How does a small protein grip a surface where aromatic rings lie among charged side chains and loop backbone? Burying the rings calls for nonpolar groups of the right shape, while any polar group that loses its water needs a new partner. That is the problem posed by this site on a cyclophilin-like domain-containing protein from Fulvimonas soli. Nothing here has been measured: every structure and every effect on binding is a computed prediction.

The target, which may be one domain of the full protein, has this sequence: MDIRMAIGSTTLTATLDDNPTARDFAALLPLTVTLQDFHSTEKISGELPGRLSQEGAPASAAGAAGDIAFYAPWGNLALFHRPGPDARGLIKMGRIVSGIEALERPGPLRVTISRADQR

The starting design is a 94-residue minibinder: SKKVKELIERLKNAKYSNKKMKLTFYEDLEIKNEFEISSKKDFKKFLEKIGYEKFKENEDFLEILIEVLEADKPSPYLFPNEGKKFAIIVEILN

Computed backbone of the complex, before any changes:
């Protein structure tokens, strides 16, 4: 599933994986969140407005640059712009296709996330 | 609970990896404590500083403590407690 992430006049494009966690995330769209820096490798949201499935998910994963993930212990979205270490409860949900550089600048970002194929 | 008692016993018996570590404790994305450990005695001091008693019934927290003692690489450990978000960040030092 193709999605868009709008930050001001900048638009990132991404794809969601076909797994239970990603499908539950897609059901929350459209979604506006504020992303904050965490661990210099990712931007994270506050707790998402809904419980995402962990069915079939591995116990841990290491985020790679461009990964879209869910941190199950905190219930938040995580967008990786650099490789992170292996983290318990991290579940990968998709990939950023274009515009990742918008996430590399420090400071909070207000992001609106929507399905791209509704055009 | 029985799981909590089991985890506490495992924690008592866990062997420290002998890696020098920096532990950073977060509450709701704010750093509350930073502590370097090079022994299990240092780890006990870290637990006292973060207020172990508040979390001692939290299974996720207890599992994390065992993993931190055994840590061989940097890692973030995240856990919720009473509506707040907590983390222990492990950095391996030379």
């Amino acid at each position: 599933m193709d999605i868009r992430m709008a930050i001001g006049s900048t638009t990132l494009t991404a794809t969601l994986d076909d797994n239970p966690t990603a499908r539950d995330f897609a059901a929350l769209l459209p979604l506006t969140v504020t992303l904050q820096d965490f661990h210099s490798t990712e931007k994270i949201s506050g707790e998402l407005p809904g419980r995402l499935s962990q069915e079939g998910a591995p116990a841990s994963a290491a985020g790679a640059a461009g990964d879209i993930a869910f941190y199950a212990p905190w219930g938040n979205l995580a967008l990786f712009h650099r490789p992170g270490p292996d983290a318990r409860g991290l579940i990968k949900m998709g990939r950023i296709v274009s515009g990742i550089e918008a996430l590399e600048r420090p400071g909070p970002l207000r992001v609106t996330i929507s399905r791209a194929d509704q055009r | 609970s029985k799981k909590v008692k089991e985890l506490i016993e495992r924690l008592k018996n866990a062997k420290y990896s002998n890696k020098k570590m920096k532990l950073t404790f977060y509450e709701d994305l704010e750093i509350k404590n930073e502590f370097e450990i090079s022994s299990k005695k240092d780890f006990k001091k870290f637990l006292e500083k973060i207020g172990y008693e508040k979390f001692k019934e939290n299974e996720d927290f207890l599992e994390i403590l065992i993993e931190v003692l055994e840590a061989d690489k940097p890692s973030p450990y995240l856990f919720p407690n009473e509506g707040k978000k907590f983390a222990i960040i492990v950095e391996i030092l030379n």

At the outset, the binder's third strand lies against the target's Tyr71, Pro73, Trp74 and the loop from Pro85 to Ala87. Its fourth strand meets the target's Trp74 and His39, a loop reaches the target's Ile44 and Trp74, and Glu63 and Glu67 on its fourth helix form salt bridges with the target's Arg88. Each step makes a mutation in the binder and compares the result with the current lead, the best design so far.

The first step is Leu78→Pro, in the third strand, where the leucine rests against the target's Tyr71, Pro73 and Trp74. Set against the starting design, the variant is predicted to bind worse, and it is dropped. No reliable bound arrangement emerges, so there are no new contacts to read. Proline restricts the backbone, and the strand may not accommodate that in this particular sequence.

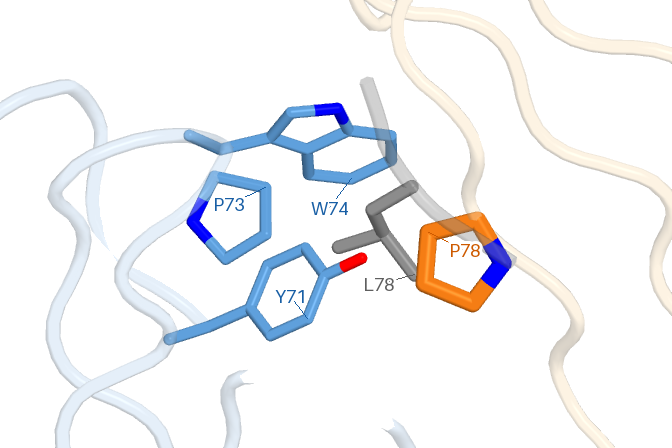
Leu78→Pro beside the target's Tyr71, Pro73 and Trp74, with the old side chain in gray, the new one in orange and target residues in blue. Here and below, any dashes link polar atoms that lie close in one sampled model; the text goes by what most predictions agree on, which may be fewer bonds.

Pro76→Leu changes a residue of the same strand that touches the target's Pro85 and Ala87. With this mutation, the binder is predicted to bind far more readily, and the variant becomes the current lead. Leu76 packs against the target's Phe38, Tyr71 and Ala87, and its backbone hydrogen-bonds to that of the target's Asp86 and Arg88. The binder's Tyr26 also reaches the target's Phe38. The likely benefit is twofold: leucine extends to the aromatic rings, and it supplies the backbone NH that proline lacks.

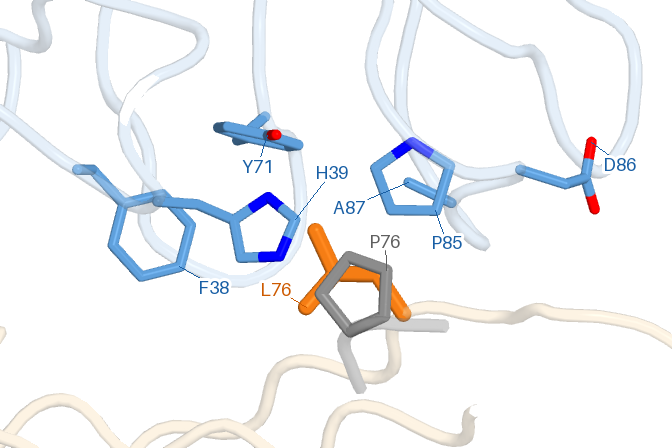
Pro76→Leu among the target's Phe38, His39, Tyr71, Pro85, Asp86 and Ala87.

Further along the strand, Phe79→Leu replaces a ring that only grazes the target's Trp74. In this model, the mutation appears to leave binding about where it was, so the lead stays. Leu79 makes a backbone hydrogen bond to that tryptophan, while the binder's Phe86 loses its own. Contacts with the target's loop from Pro85 to Arg88 also shuffle, and the gains and losses may simply cancel.

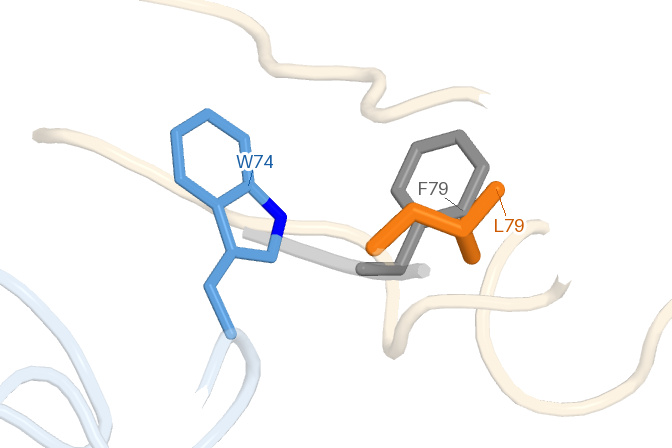
Phe79→Leu next to the target's Trp74.

Phe86→Ile alters a fourth-strand residue whose contact is a backbone hydrogen bond to the target's Trp74. The model expects binding to fall, and the mutation is set aside. Isoleucine keeps the bond, so the contacts do not explain the loss. The phenylalanine ring may help support the binder's own fold.

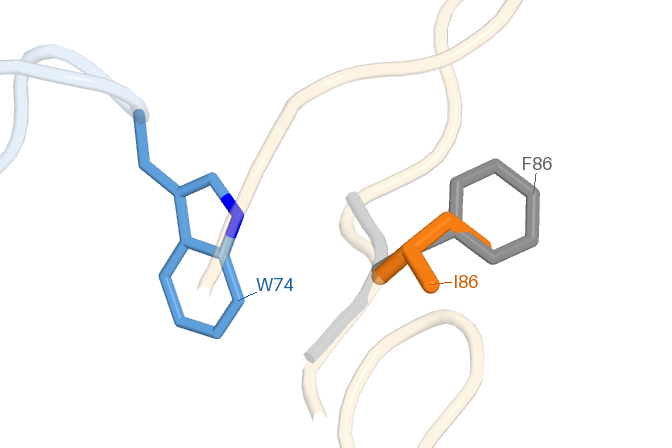
Phe86→Ile near the target's Trp74.

Next door, Lys85→Ile replaces a side chain that lies against the target's Trp74. By the model's reckoning, this variant is a far weaker binder than the current lead. Ile85 still touches the tryptophan, but the binder's Leu76 and Leu78 both lose the target's Tyr71, and Leu76 loses its backbone bond to the target's Arg88. New contacts with the target's Pro85 and Asp86 do not compensate. Lysine offers a slender hydrocarbon chain with a charged tip, and a short, branched substitute may seat the binder differently.

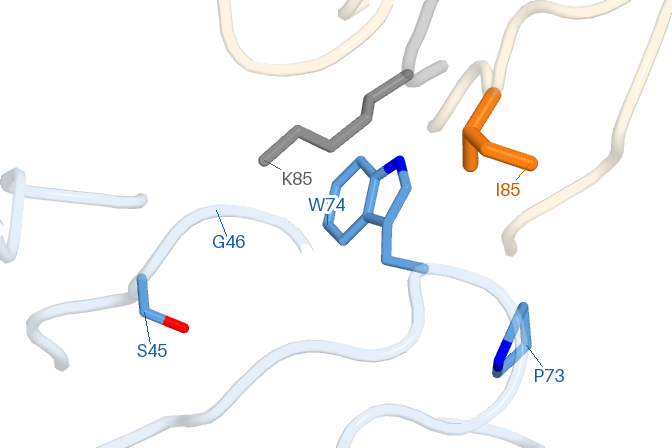
Lys85→Ile with the target's Ser45, Gly46, Pro73 and Trp74.

On the fourth helix, Glu67→Gln removes the charge from a residue that packs against the target's Arg88 and forms a salt bridge with it. The comparison comes out about even in predicted binding, and Glu67 is retained. Glutamine hydrogen-bonds to the same arginine. A neutral polar partner seems sufficient here, perhaps because the binder's Glu63 still offers a negative charge.

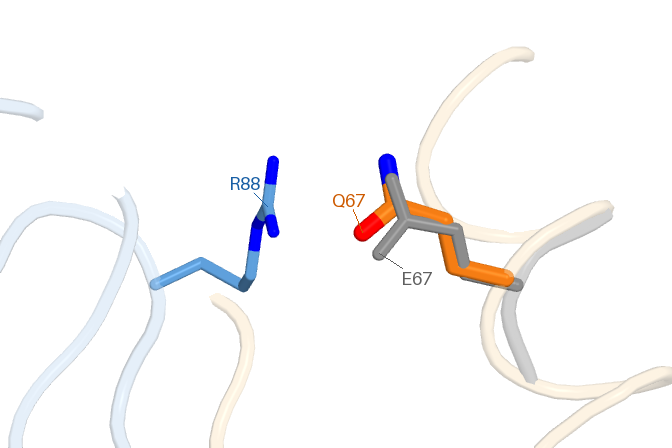
Glu67→Gln facing the target's Arg88.

Lys85→Leu puts a different aliphatic group in place of the lysine lying on the target's Trp74. The binder is now predicted to bind much less readily, and the lysine stays. Leu85 touches the target's Pro73 as well as Trp74, but the backbone bonds from the binder's Leu76 to the target's Arg88 and from its Phe86 to the target's Trp74 disappear. Extra nonpolar contact seems a poor exchange for what lysine provides.

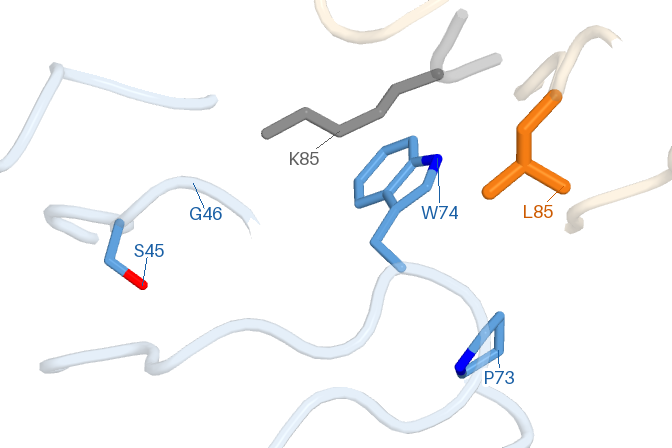
Lys85→Leu with the target's Ser45, Gly46, Pro73 and Trp74.

Leu29→Phe enlarges a loop residue that, in the current lead, nestles among the target's Gln36, Phe38, Ile44 and Trp74. In the model, this appears to make a poorer binder, and it is not kept. The ring holds on to Ile44 and Trp74 but misses Gln36 and Phe38, although the binder's Pro74 gains a backbone bond to the target's Asp86. A flat ring probably fits this patch less well than leucine's forked tip.

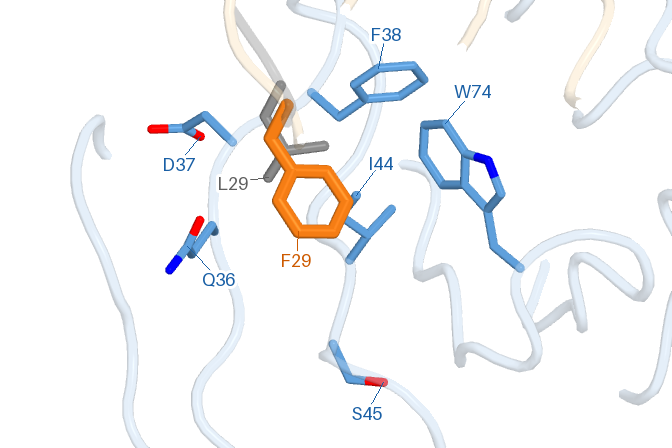
Leu29→Phe among the target's Gln36, Asp37, Phe38, Ile44, Ser45 and Trp74.

Ala71→Val changes a binder loop residue that has no lasting contact with the target. Here the model expects binding to rise, and the variant becomes the current lead, carrying Leu76 and Val71. Valine makes no lasting contact either, so the interface offers no explanation. It might steady the loop leading into the third strand, but that is conjecture.

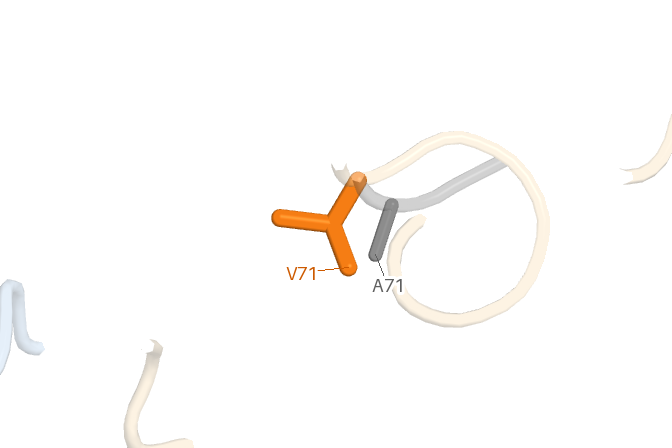
Ala71→Val, with no target residue close enough to be drawn.

Leu78→Met offers a longer, more flexible side chain where leucine meets the target's Tyr71, Pro73 and Trp74. The model rates this variant below the current lead, which stands. Methionine touches the same residues, so the contacts leave the result unexplained. Its flexibility may cost more to pin down without bringing any new partner.

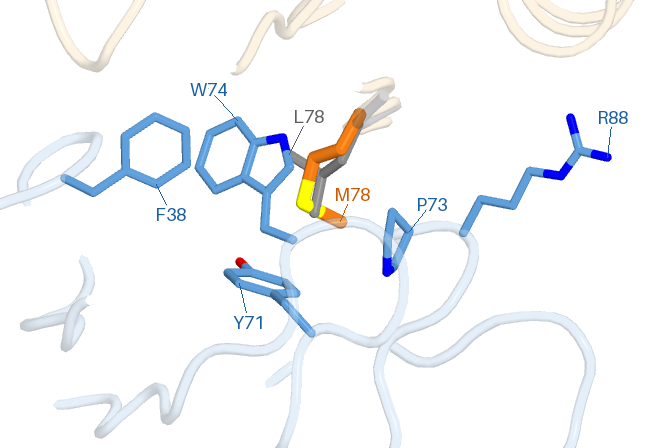
Leu78→Met with the target's Phe38, Tyr71, Pro73, Trp74 and Arg88.

Lys85→Phe sets an aromatic ring where the lysine chain rests on the target's Trp74. Compared with the current lead, predicted binding is worse, and the mutation is discarded. Phe85 packs against the tryptophan too, and no other contact changes. As with isoleucine and leucine, the missing ingredient could be lysine's flexible reach or its charged end.

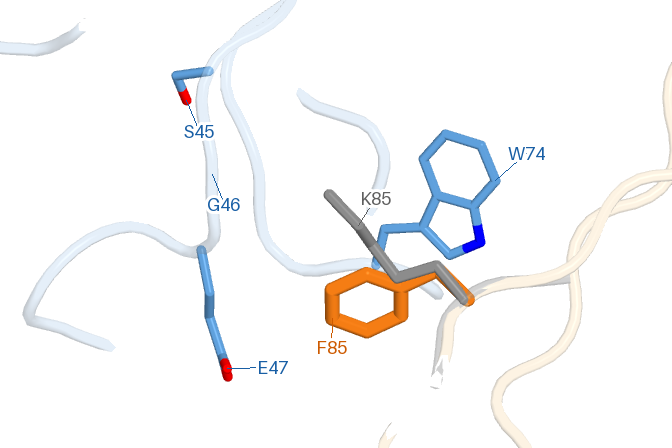
Lys85→Phe with the target's Ser45, Gly46, Glu47 and Trp74.

Leu29→Asp brings a negative charge to the loop position that contacts the target's Gln36, Phe38, Ile44 and Trp74. So changed, the binder is expected to bind less readily, and the leucine is retained. Asp29 has no persistent contact with the target. A short carboxylate prefers water and is presumably ill suited to covering this largely nonpolar patch.

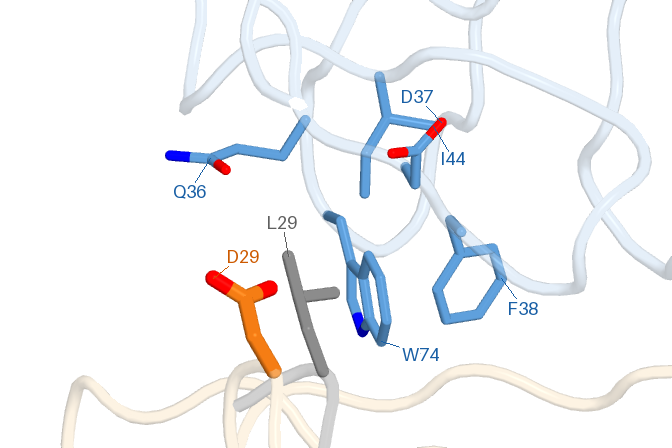
Leu29→Asp near the target's Gln36, Asp37, Phe38, Ile44 and Trp74.

Pro74→Val acts on the binder loop just before the third strand, where proline brushes the target's Pro85 and Asp86. In this model, the mutation appears to weaken binding, so the lead is unchanged. Valine's contact is just as faint. Elsewhere, the binder's Leu76 gains the target's Pro85 and its Leu29 loses the target's Gln36. These shifts explain little, though proline's rigidity may help shape the loop.

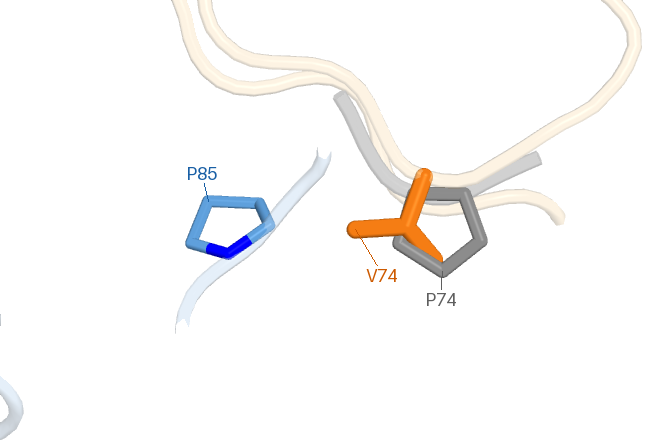
Pro74→Val beside the target's Pro85.

Leu29→Tyr places a ring with a hydroxyl where leucine touches the target's Gln36, Phe38, Ile44 and Trp74. The model expects binding to drop, and the variant is left behind. Like phenylalanine, tyrosine keeps only Ile44 and Trp74, again suggesting a mismatch of shape. A salt bridge appears between the binder's Lys85 and the target's Glu47, but evidently does not offset the loss.

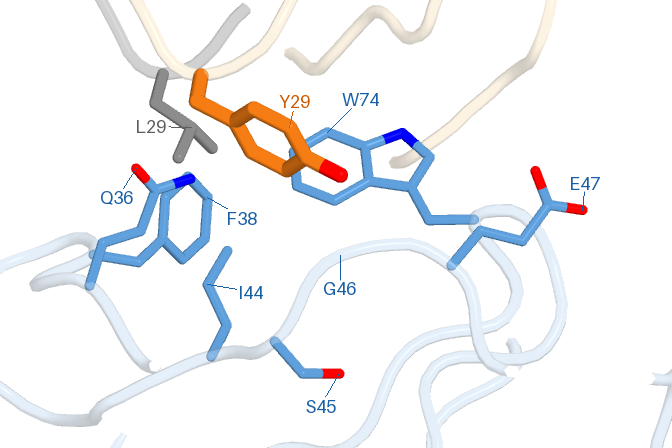
Leu29→Tyr with the target's Gln36, Phe38, Ile44, Ser45, Gly46, Glu47 and Trp74.

Lys85→Ile is now made in the lead that carries Val71, where the lysine still lies on the target's Trp74. By the model's estimate, the variant is a far weaker binder, and it is rejected. Isoleucine keeps the tryptophan contact, and the binder again gains contacts with the target's Pro85 and Asp86. However, the backbone bonds made by the binder's Leu76 to the target's Arg88 and by its Phe86 to the target's Trp74 are lost, as is the packing of its Glu67 against that arginine. This position seems to influence how distant parts of the interface sit.

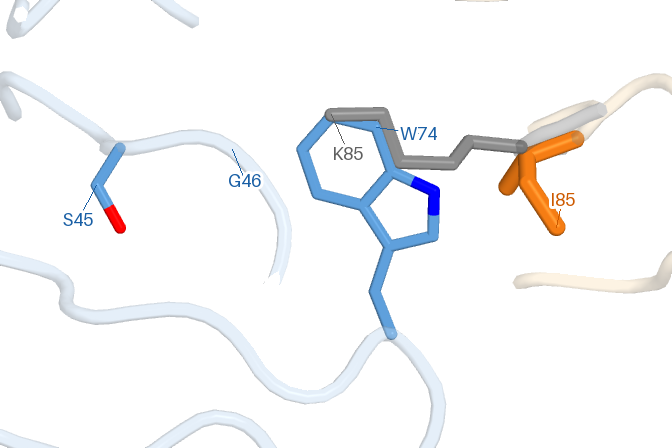
Lys85→Ile with the target's Ser45, Gly46 and Trp74.

Leu29→Gly removes the side chain that reaches the target's Gln36, Phe38, Ile44 and Trp74. Against the current lead, the prediction is worse, and the mutation goes no further. Glycine makes no stable contact, and the binder's Glu67 stops packing against the target's Arg88. Taken with the rings and the aspartate, this suggests that the patch needs a nonpolar group of about leucine's size and shape.

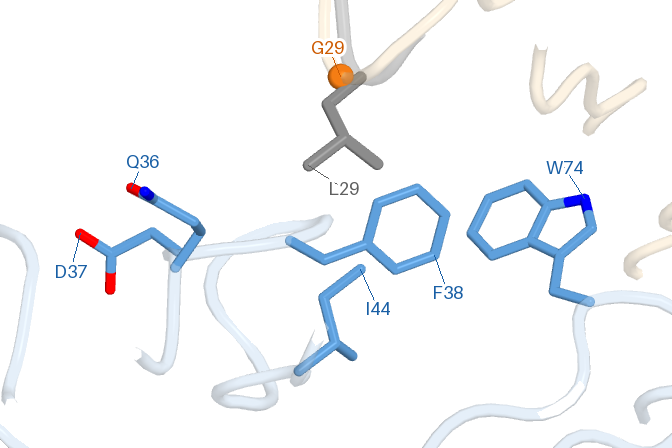
Leu29→Gly near the target's Gln36, Asp37, Phe38, Ile44 and Trp74.

Lys85→Pro swaps the long chain on the target's Trp74 for a compact ring. The resulting binder is predicted to bind less readily, and Lys85 remains. Proline still touches the tryptophan, but the binder's Leu29 slips away from the target's Gln36 and Phe38. All these replacements keep the tryptophan contact while giving up the amine, which points to lysine's polar end or its reach as the useful feature.

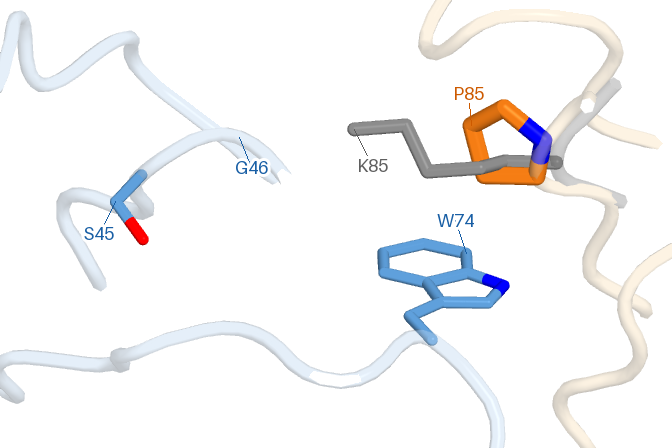
Lys85→Pro with the target's Ser45, Gly46 and Trp74.

Phe79→Tyr adds a hydroxyl to the ring that skims the target's Trp74. In the model, it appears to leave the binder worse at binding, and it is not adopted. Tyrosine makes the same marginal contact, so the cause is not evident. Since leucine is tolerated, the position may simply prefer a wholly nonpolar side chain.

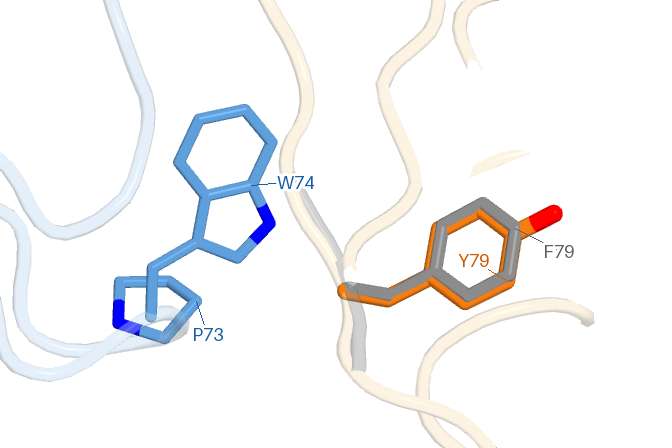
Phe79→Tyr near the target's Pro73 and Trp74.

Leu78→Pro is made in the lead carrying Leu76 and Val71, where Leu78 packs against the target's Tyr71, Pro73 and Trp74. The model expects binding to rise, and the variant becomes the current lead. Pro78 keeps those partners and adds the target's Arg88. The binder's Ile64 also meets that arginine, while its Leu76 gains the target's Pro85 and its Pro80 the target's Pro73. In exchange, the binder's Leu29, Glu67 and Leu76 stop packing against the target's Trp74, Arg88 and Tyr71, respectively.

A compact ring may let the strand settle closer. The same mutation is unfavorable in the starting design, so its effect depends on the surrounding sequence. Removal of the nearby Pro76 is a plausible reason, but no variant separates that from the arrival of Val71.

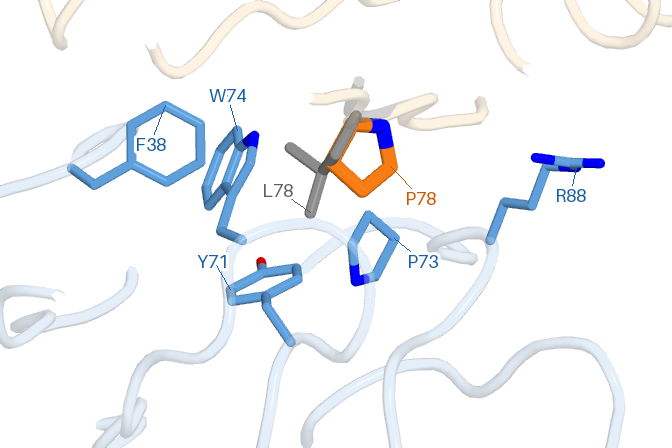
Leu78→Pro with the target's Phe38, Tyr71, Pro73, Trp74 and Arg88.

The best design overall is Ala71→Val/Pro76→Leu/Leu78→Pro, which is predicted to bind far better than the start and has a confidently modelled interface: SKKVKELIERLKNAKYSNKKMKLTFYEDLEIKNEFEISSKKDFKKFLEKIGYEKFKENEDFLEILIEVLEVDKPSLYPFPNEGKKFAIIVEILN

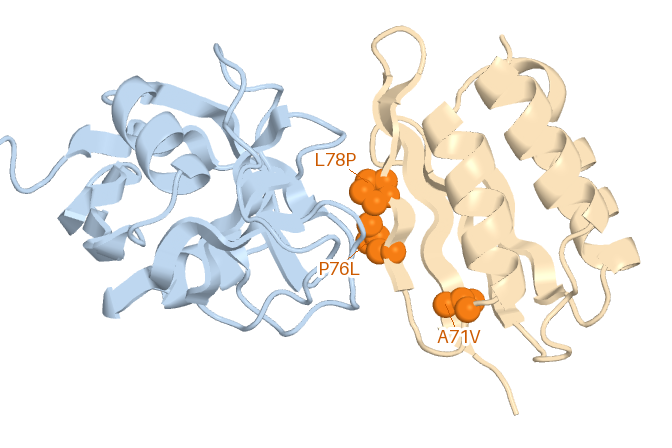
The whole final complex, with the target in pale blue, the binder in pale orange and the side chains that differ from the start as orange spheres.

The predictions favor a binder that covers this target's aromatic residues and hydrogen-bonds through its backbone. Leucine at binder position 76 does both, packing against the target's Phe38, Pro85 and Ala87 and bonding to the backbone of its Asp86 and Arg88. With Leu76 and Val71 present, proline at 78 suits the target's Tyr71, Pro73 and Trp74. The target's Trp74 also takes backbone bonds from the binder's Phe79 and Phe86, and packing from its Lys85 and Ala87.

Position 85 of the binder favors lysine, which in the final model also hydrogen-bonds to the backbone of the target's Ser45. Position 29 favors leucine against the target's Gln36, Phe38 and Ile44. The target's Arg88 pairs with the binder's Glu63 and Glu67, though glutamine serves about as well at 67. Binder residues with little side-chain contact matter too, with valine preferred at 71, proline at 74 and phenylalanine at 86.

The predictions weigh most heavily against isoleucine or leucine at binder position 85, and also against phenylalanine or proline there. They disfavor aromatic rings, aspartate or glycine at 29, methionine at 78, tyrosine at 79, and proline at 78 in the otherwise unchanged starting sequence.